Shaping a minibinder against a Ruminococcus DUF3781 protein

The binder in this story covers a patch made of a short helix, neighboring strands and several loops on a DUF3781 domain-containing protein from Ruminococcus. The surface mixes greasy side chains with polar and charged ones. All structures and outcomes here come from computational prediction, and none has been tested experimentally.

The target sequence, which may be one domain of the protein: MKDNIELLKHIDELHTTDMGELRIARNTGCAPANAVEFCREIITDCDAVITRRGKNFYALCGGIEITVNASSFTIITAHKHRENIDN

The 91-residue starting binder: MRREVKEFLRRQMRILLRARNLRELRAFFDRHEREYDRLSPAARRFLGRDFERKMRVLKRKAEEGGESSFERIKEQAEDALMQFYVDHFEQ

A model of the two together, with the target as the first chain:
Amino acid sequence: MKDNIELLKHIDELHTTDMGELRIARNTGCAPANAVEFCREIITDCDAVITRRGKNFYALCGGIEITVNASSFTIITAHKHRENIDN
Amino acid sequence: MRREVKEFLRRQMRILLRARNLRELRAFFDRHEREYDRLSPAARRFLGRDFERKMRVLKRKAEEGGESSFERIKEQAEDALMQFYVDHFEQ
Repeated sequence: MKDNIELLKHIDELHTTDMGELRIARNTGCAPANAVEFCREIITDCDAVITRRGKNFYALCGGIEITVNASSFTIITAHKHRENIDN
Repeated sequence: MRREVKEFLRRQMRILLRARNLRELRAFFDRHEREYDRLSPAARRFLGRDFERKMRVLKRKAEEGGESSFERIKEQAEDALMQFYVDHFEQ
């Protein structure tokens, strides 16, 4: 609940690195230049479920999970959803 | 030394992303270990024991696991590289 509000409050700070762009593109099929916008659209979807675990937010929508660092709002990855075993 | 670590992580991610199966993932870990050992002592200190230990654990899992573990181990290695980069080089 609070996690949705906290991440969305900082949605304009969302960004990634060159490593992240390549990773997101490889996992999702989007162009690397579109990686951040692809993730932003998923995170801002009204059906998105956002939780925080440790250092990261995890946003799940439409079978895709986005991982965002909670300190810098850097996108770590995007991928098809699996059980939460990334701990 | 920070530039050295940044380039190391980027190179490792590029190689890791190309791995298509467990055999190639094991090859990635073997290469990763050799390149880690060739880093300057300062770069190894900056990476720290937690990063080194995490990658060593993943290497052992890749050696012991079957092909069904490939995607999970690859993703965890990618996470380790990416998380370290973000923690130390992003504001």

The binder meets the target mainly through its first and fifth helices. Each mutant is made from the best design so far, the working design, and compared with it.

What happens with E78K/V86T? In the fifth helix, E78 forms a salt bridge with target R23, and V86 packs against target N69, T74 and I76. The mutant ranks far worse, with no reliable placement on the target. Lysine may repel the arginine and threonine may make a snug contact too polar, but the effects cannot be separated.

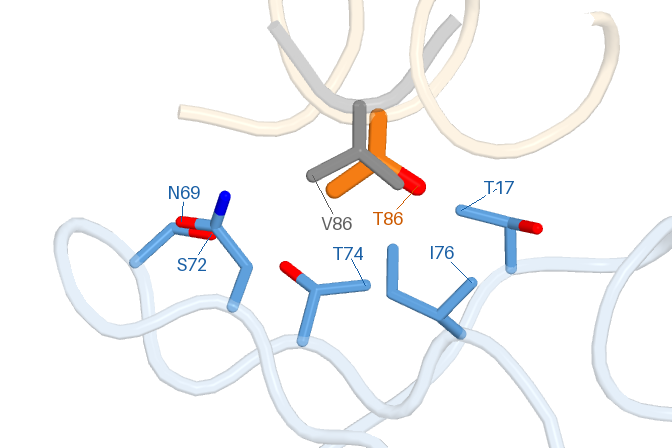
V86T laid onto the earlier pose near target N69, T74 and I76, with the old side chain gray, the new one orange and target residues blue. The close-ups each come from a single predicted structure, whose polar contacts are dashed; only those that persist from model to model count as bonds in the text.

How does L9V/R10Y/R72I/M82I fare? First-helix L9 and R10 lie against target M19, and R10 also pairs with target D18. R72 has no stable contact, while M82 nestles among target T17, M19, G20 and I76. These mutations are predicted to weaken binding. V9 loses touch, Y10 trades the salt bridge for a hydrogen bond, I72 reaches target I85, and I82 keeps only M19. The lost charge pair and reduced packing are both plausible causes.

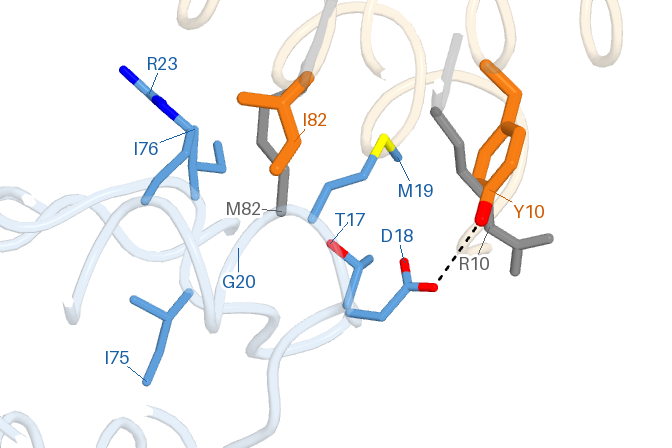
M82I and R10Y beside target T17, D18, M19, G20 and I76.

What about M82F alone, replacing the flexible methionine in that same hollow with a ring? It ranks worse. F82 touches the same residues, but binder L17, E75 and E78 lose contacts with target R23, despite gains elsewhere. The rigid ring may nudge the helices in this setting.

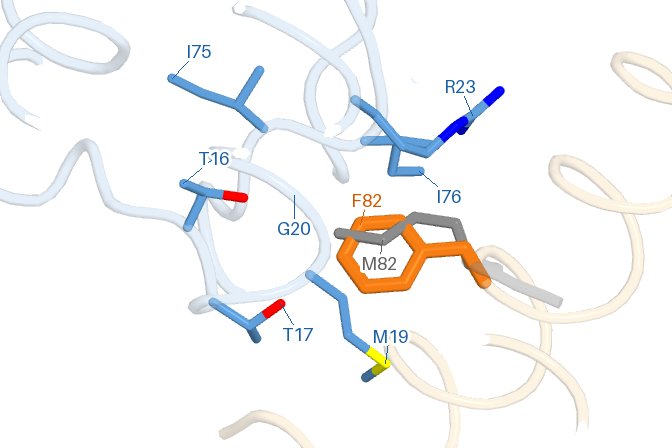
M82F among target T17, M19, G20, R23 and I76.

Does R72A/Q76E matter? Neither fifth-helix residue has a lasting contact with the target. Predicted binding is essentially unchanged, and the starting design stays. The replacements make no stable contacts either, which probably explains the indifference.

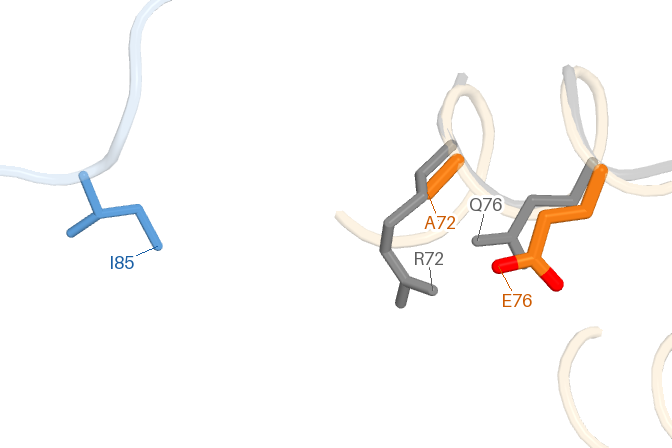
R72A and Q76E, with target I85.

And A19V, at a binder loop position that does not engage the target? It is predicted to be tolerated, ranking about the same, and is not kept. Valine also stays off the target, although binder E78 picks up a salt bridge to target R26.

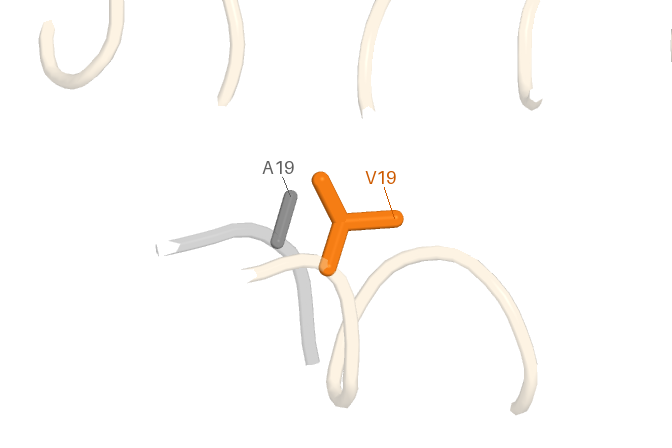
A19V, with no target residue close enough to draw.

What does R18I/E78P/E90N/Q91Y do? Binder R18 grazes target R26, and E78 pairs with target R23. In the tail, E90 hydrogen-bonds to target H15 and rests on T17, while Q91 brushes target S71 and S72. This is a much poorer predicted binder. N90 finds hydrogen bonds to target H15, S72 and T74, but P78 cannot form the salt bridge, and binder Q83 loses its bond to target N56. Proline may also distort the helix, making it a likely but unproven culprit.

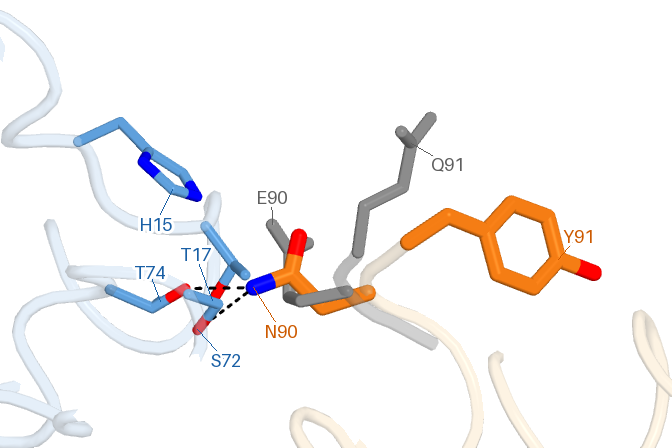
E90N and Q91Y near target H15, T17, S72 and T74.

What comes of E7R/S69A, in the first and fifth helices, where neither residue holds on to the target? The pair is predicted to strengthen binding and becomes the working design. The new residues make no steady contact, though binder Q76 now packs against target N87, and binder D87 against target K55. The benefit looks indirect, perhaps because alanine favors a helix.

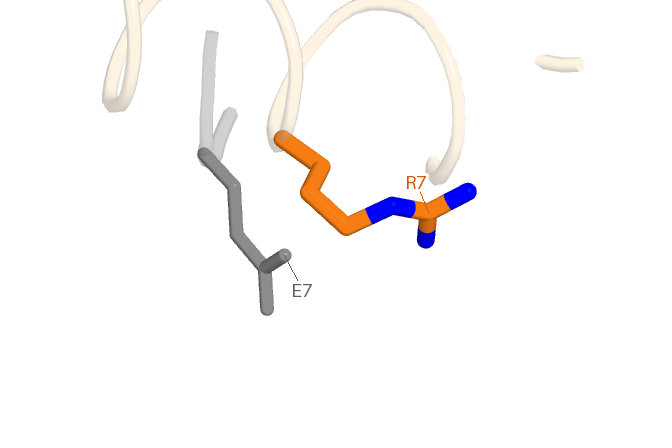
E7R, with no target residue within drawing range.

How about M82N/E90N? M82 now sits against target T17, M19 and I76, and E90 touches target H15, T17 and T74. The combination is computed to be highly unfavorable, and no trustworthy pose emerges. Polar asparagine seems a poor match for the greasy surroundings of binder position 82, though the lost charge at 90 may contribute.

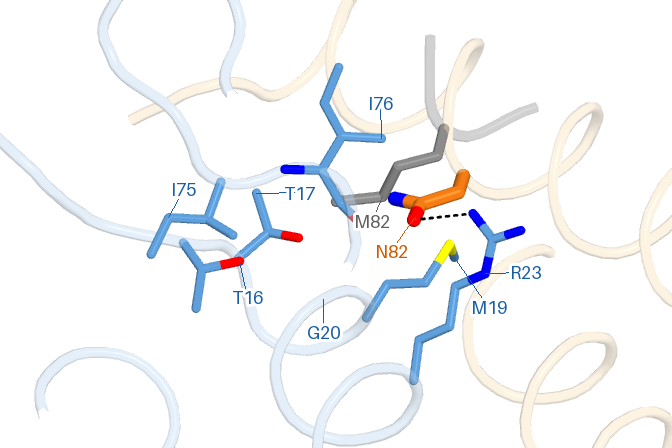
M82N amid target T17, M19, G20 and I76.

Where does R10E/E90D lead? It reverses the charge that pairs with target D18 and shortens the side chain that bonds to target H15. The mutant ranks worse. D90 still reaches H15 and bonds to target T74, but leaves T17, while E10 loses its hold on the target. Repulsion between E10 and D18 is a reasonable explanation.

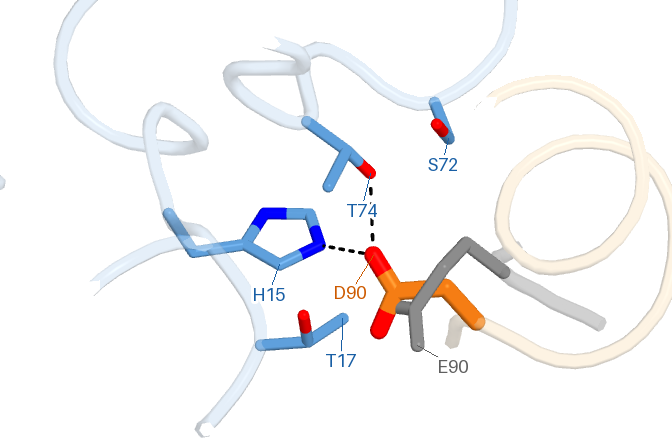
E90D next to target H15, T17, S72 and T74.

What is the effect of K54R/Q76Y/E78D/Q83K? Fourth-helix K54 skims target N87, and Q76 bonds to that residue's backbone. E78 now pairs with target R23 and R26, and Q83 bonds to target N56. The set is predicted to be very damaging. R54 and Y76 make no stable contact, D78 touches R23 without a salt bridge, and K83 rests on target I76 instead. Aspartate may be too short for the arginines, but several polar links vanish together.

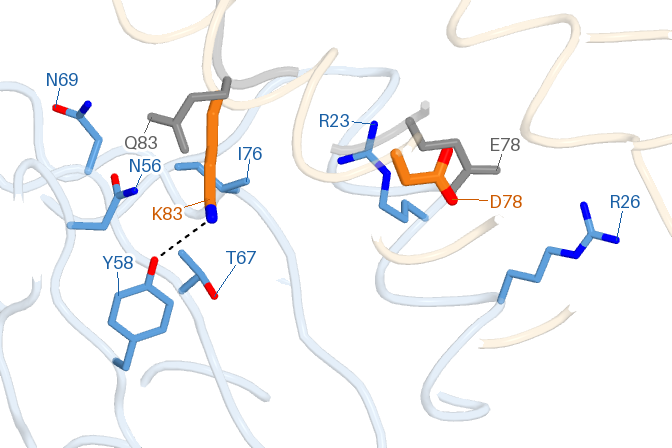
Q83K and E78D, with target R23, R26, N56 and I76.

How does E78F/V86P turn out? E78 holds the target arginines, and V86 sits against target N69, T74 and I76. The mutant ranks far worse and has no dependable pose. Phenylalanine cannot form salt bridges, and proline probably disrupts the helix where it meets the target.

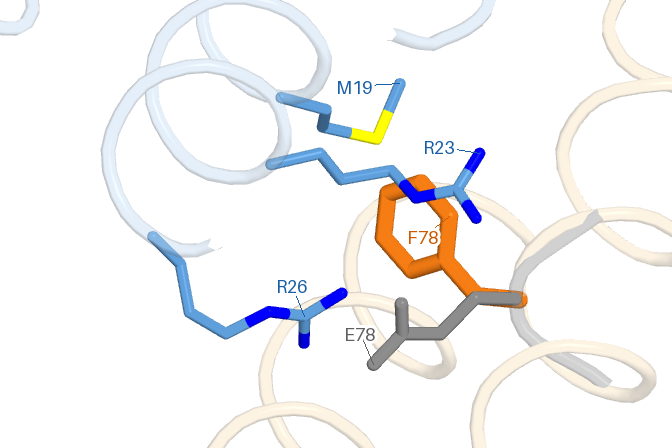
E78F laid onto the earlier pose beside target M19, R23 and R26.

What follows from L9K/Q76E/Q83H/Q91L? L9 and Q91 only brush target M19 and S72, respectively, while Q76 bonds to target N87 and Q83 to target N56. Predicted binding weakens sharply, leaving the pose uncertain. Q76E was tolerated earlier, so suspicion falls more on the others, perhaps a charge at greasy position 9 or the replacement of Q83.

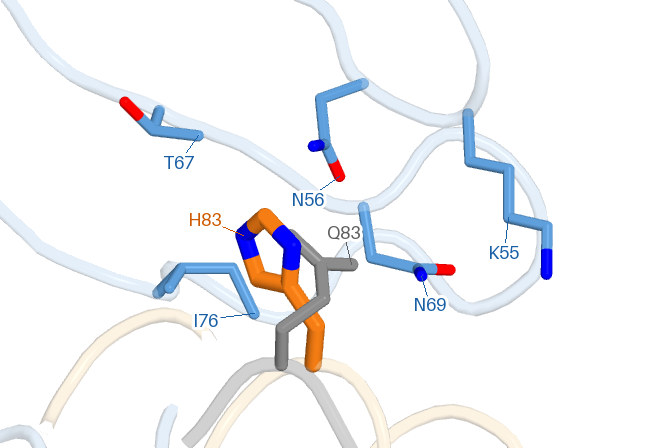
Q83H near target K55, N56, N69 and I76.

What does D79S change? In the fifth helix, D79 forms another salt bridge to target R23. The mutant is a poorer predicted binder. Serine manages a hydrogen bond, and binder E75 now pairs with R23, but this apparently does not replace a negative charge at 79.

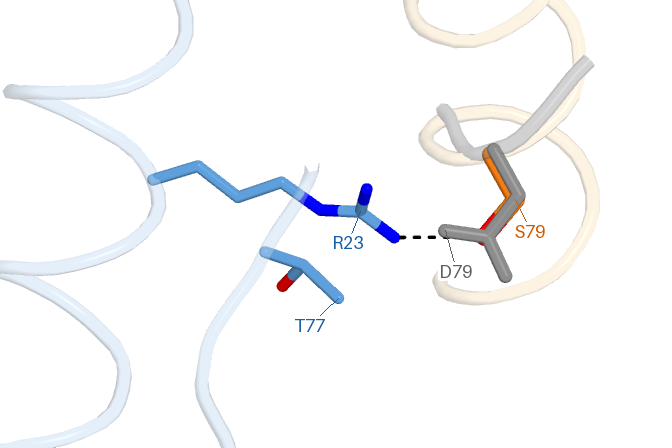
D79S with target R23 and T77.

And E78F by itself, at the glutamate linking target R23 and R26? It is computed to be unfavorable. The ring lies against R23 without either salt bridge, suggesting that charge serves better here than bulk. The drop is smaller than with E78F/V86P, which implicates the proline in that larger loss.

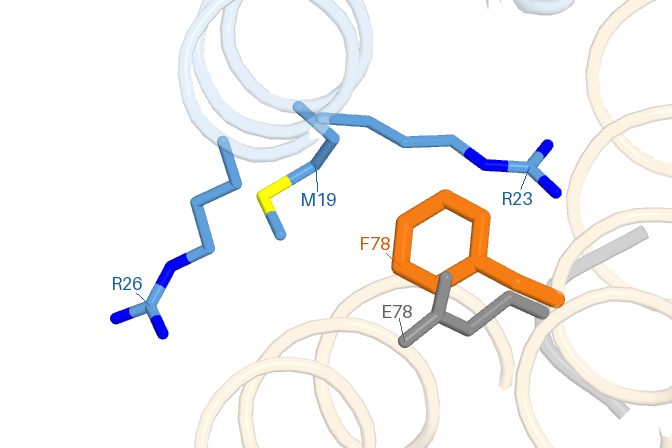
E78F beside target M19, R23 and R26.

What about L9V alone, trimming a leucine that hardly reaches target M19? It ranks better and joins the working design. V9 makes no lasting target contact, so the interface does not explain the gain. It also appeared in an earlier, poorer mutant, where its companions may have masked a benefit.

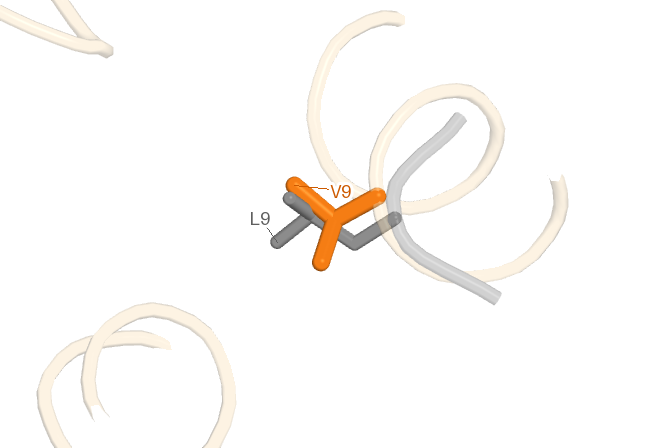
L9V, with no target residue near enough to show.

How does M1P/R18E/K74Q/M82F perform? Binder M1 and R18 have no steady contact, K74 puts a positive charge near target R26, and M82 packs against target T17, M19 and I76. The set is predicted to be advantageous and is carried forward. P1 and E18 stay off the target, Q74 just grazes R26, and F82 lies against target M19 and R23, as binder L17 now does. Relieving repulsion near R26 may help. M82F alone ranked worse in the starting design, so the ring either depends on its setting or is carried by the other mutations.

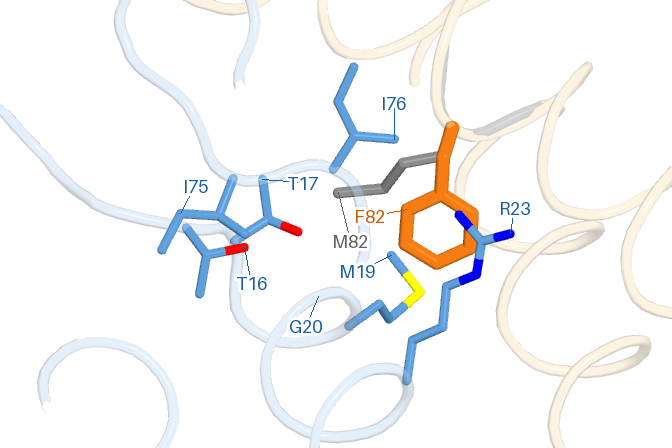
M82F near target T17, M19, R23 and I76.

What results from R10Q/L17I? R10 pairs with target D18 and rests on M19, while L17 packs against target M19 and R23. The mutant ranks far worse. Both replacements keep M19, but the salt bridge and the R23 contact disappear, and binder F82 shifts toward target T17, G20 and I76. Losing the charge and reshaping the leucine may each unsettle the first helix.

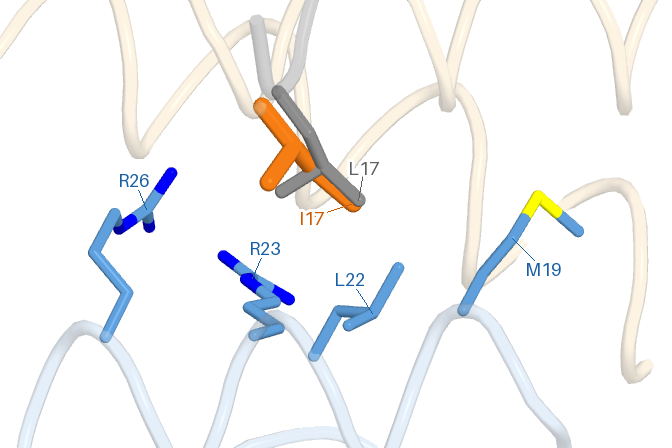
L17I beside target M19, L22, R23 and R26.

The best design overall carries M1P/E7R/L9V/R18E/S69A/K74Q/M82F. It ranks far better than the start, and its interface is predicted with confidence.

Its sequence: PRREVKRFVRRQMRILLEARNLRELRAFFDRHEREYDRLSPAARRFLGRDFERKMRVLKRKAEEGGESAFERIQEQAEDALFQFYVDHFEQ

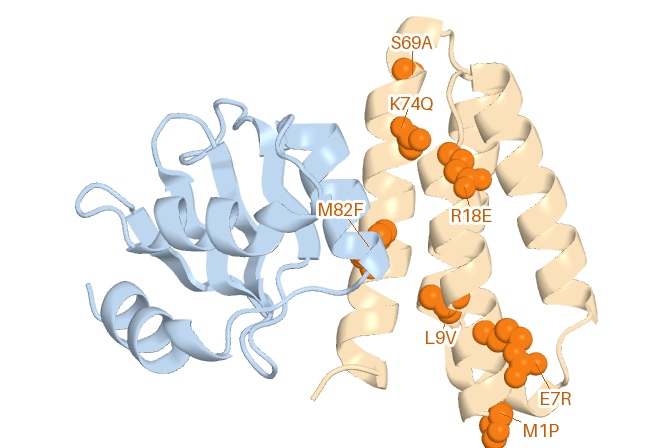
The final complex, with the target pale blue, the binder pale orange and the side chains that differ from the start as orange spheres.

For this target, the predictions favor hydrophobic packing ringed by matching charges. Binder M13, L17 and a large nonpolar residue at 82 cover target M19, with the choice of methionine or phenylalanine apparently depending on context. Y85 rests on target T17, and V86 fits against target N69, T74 and I76. The acids E78 and D79 have the clearest single-mutation support: both meet target R23, and E78 also reaches R26. Every replacement of R10, the partner of target D18, came in a poorer mutant, though never alone.

Around the rim, binder E75 pairs with target R82, Q83 with N56, D87 with K55, and E90 with H15, although none was tested in isolation. The predictions argue against prolines within the fifth helix, polar residues at 82 or 86, removing the acids at 78 or 79, and, more tentatively, positive charge near the target's R23 and R26.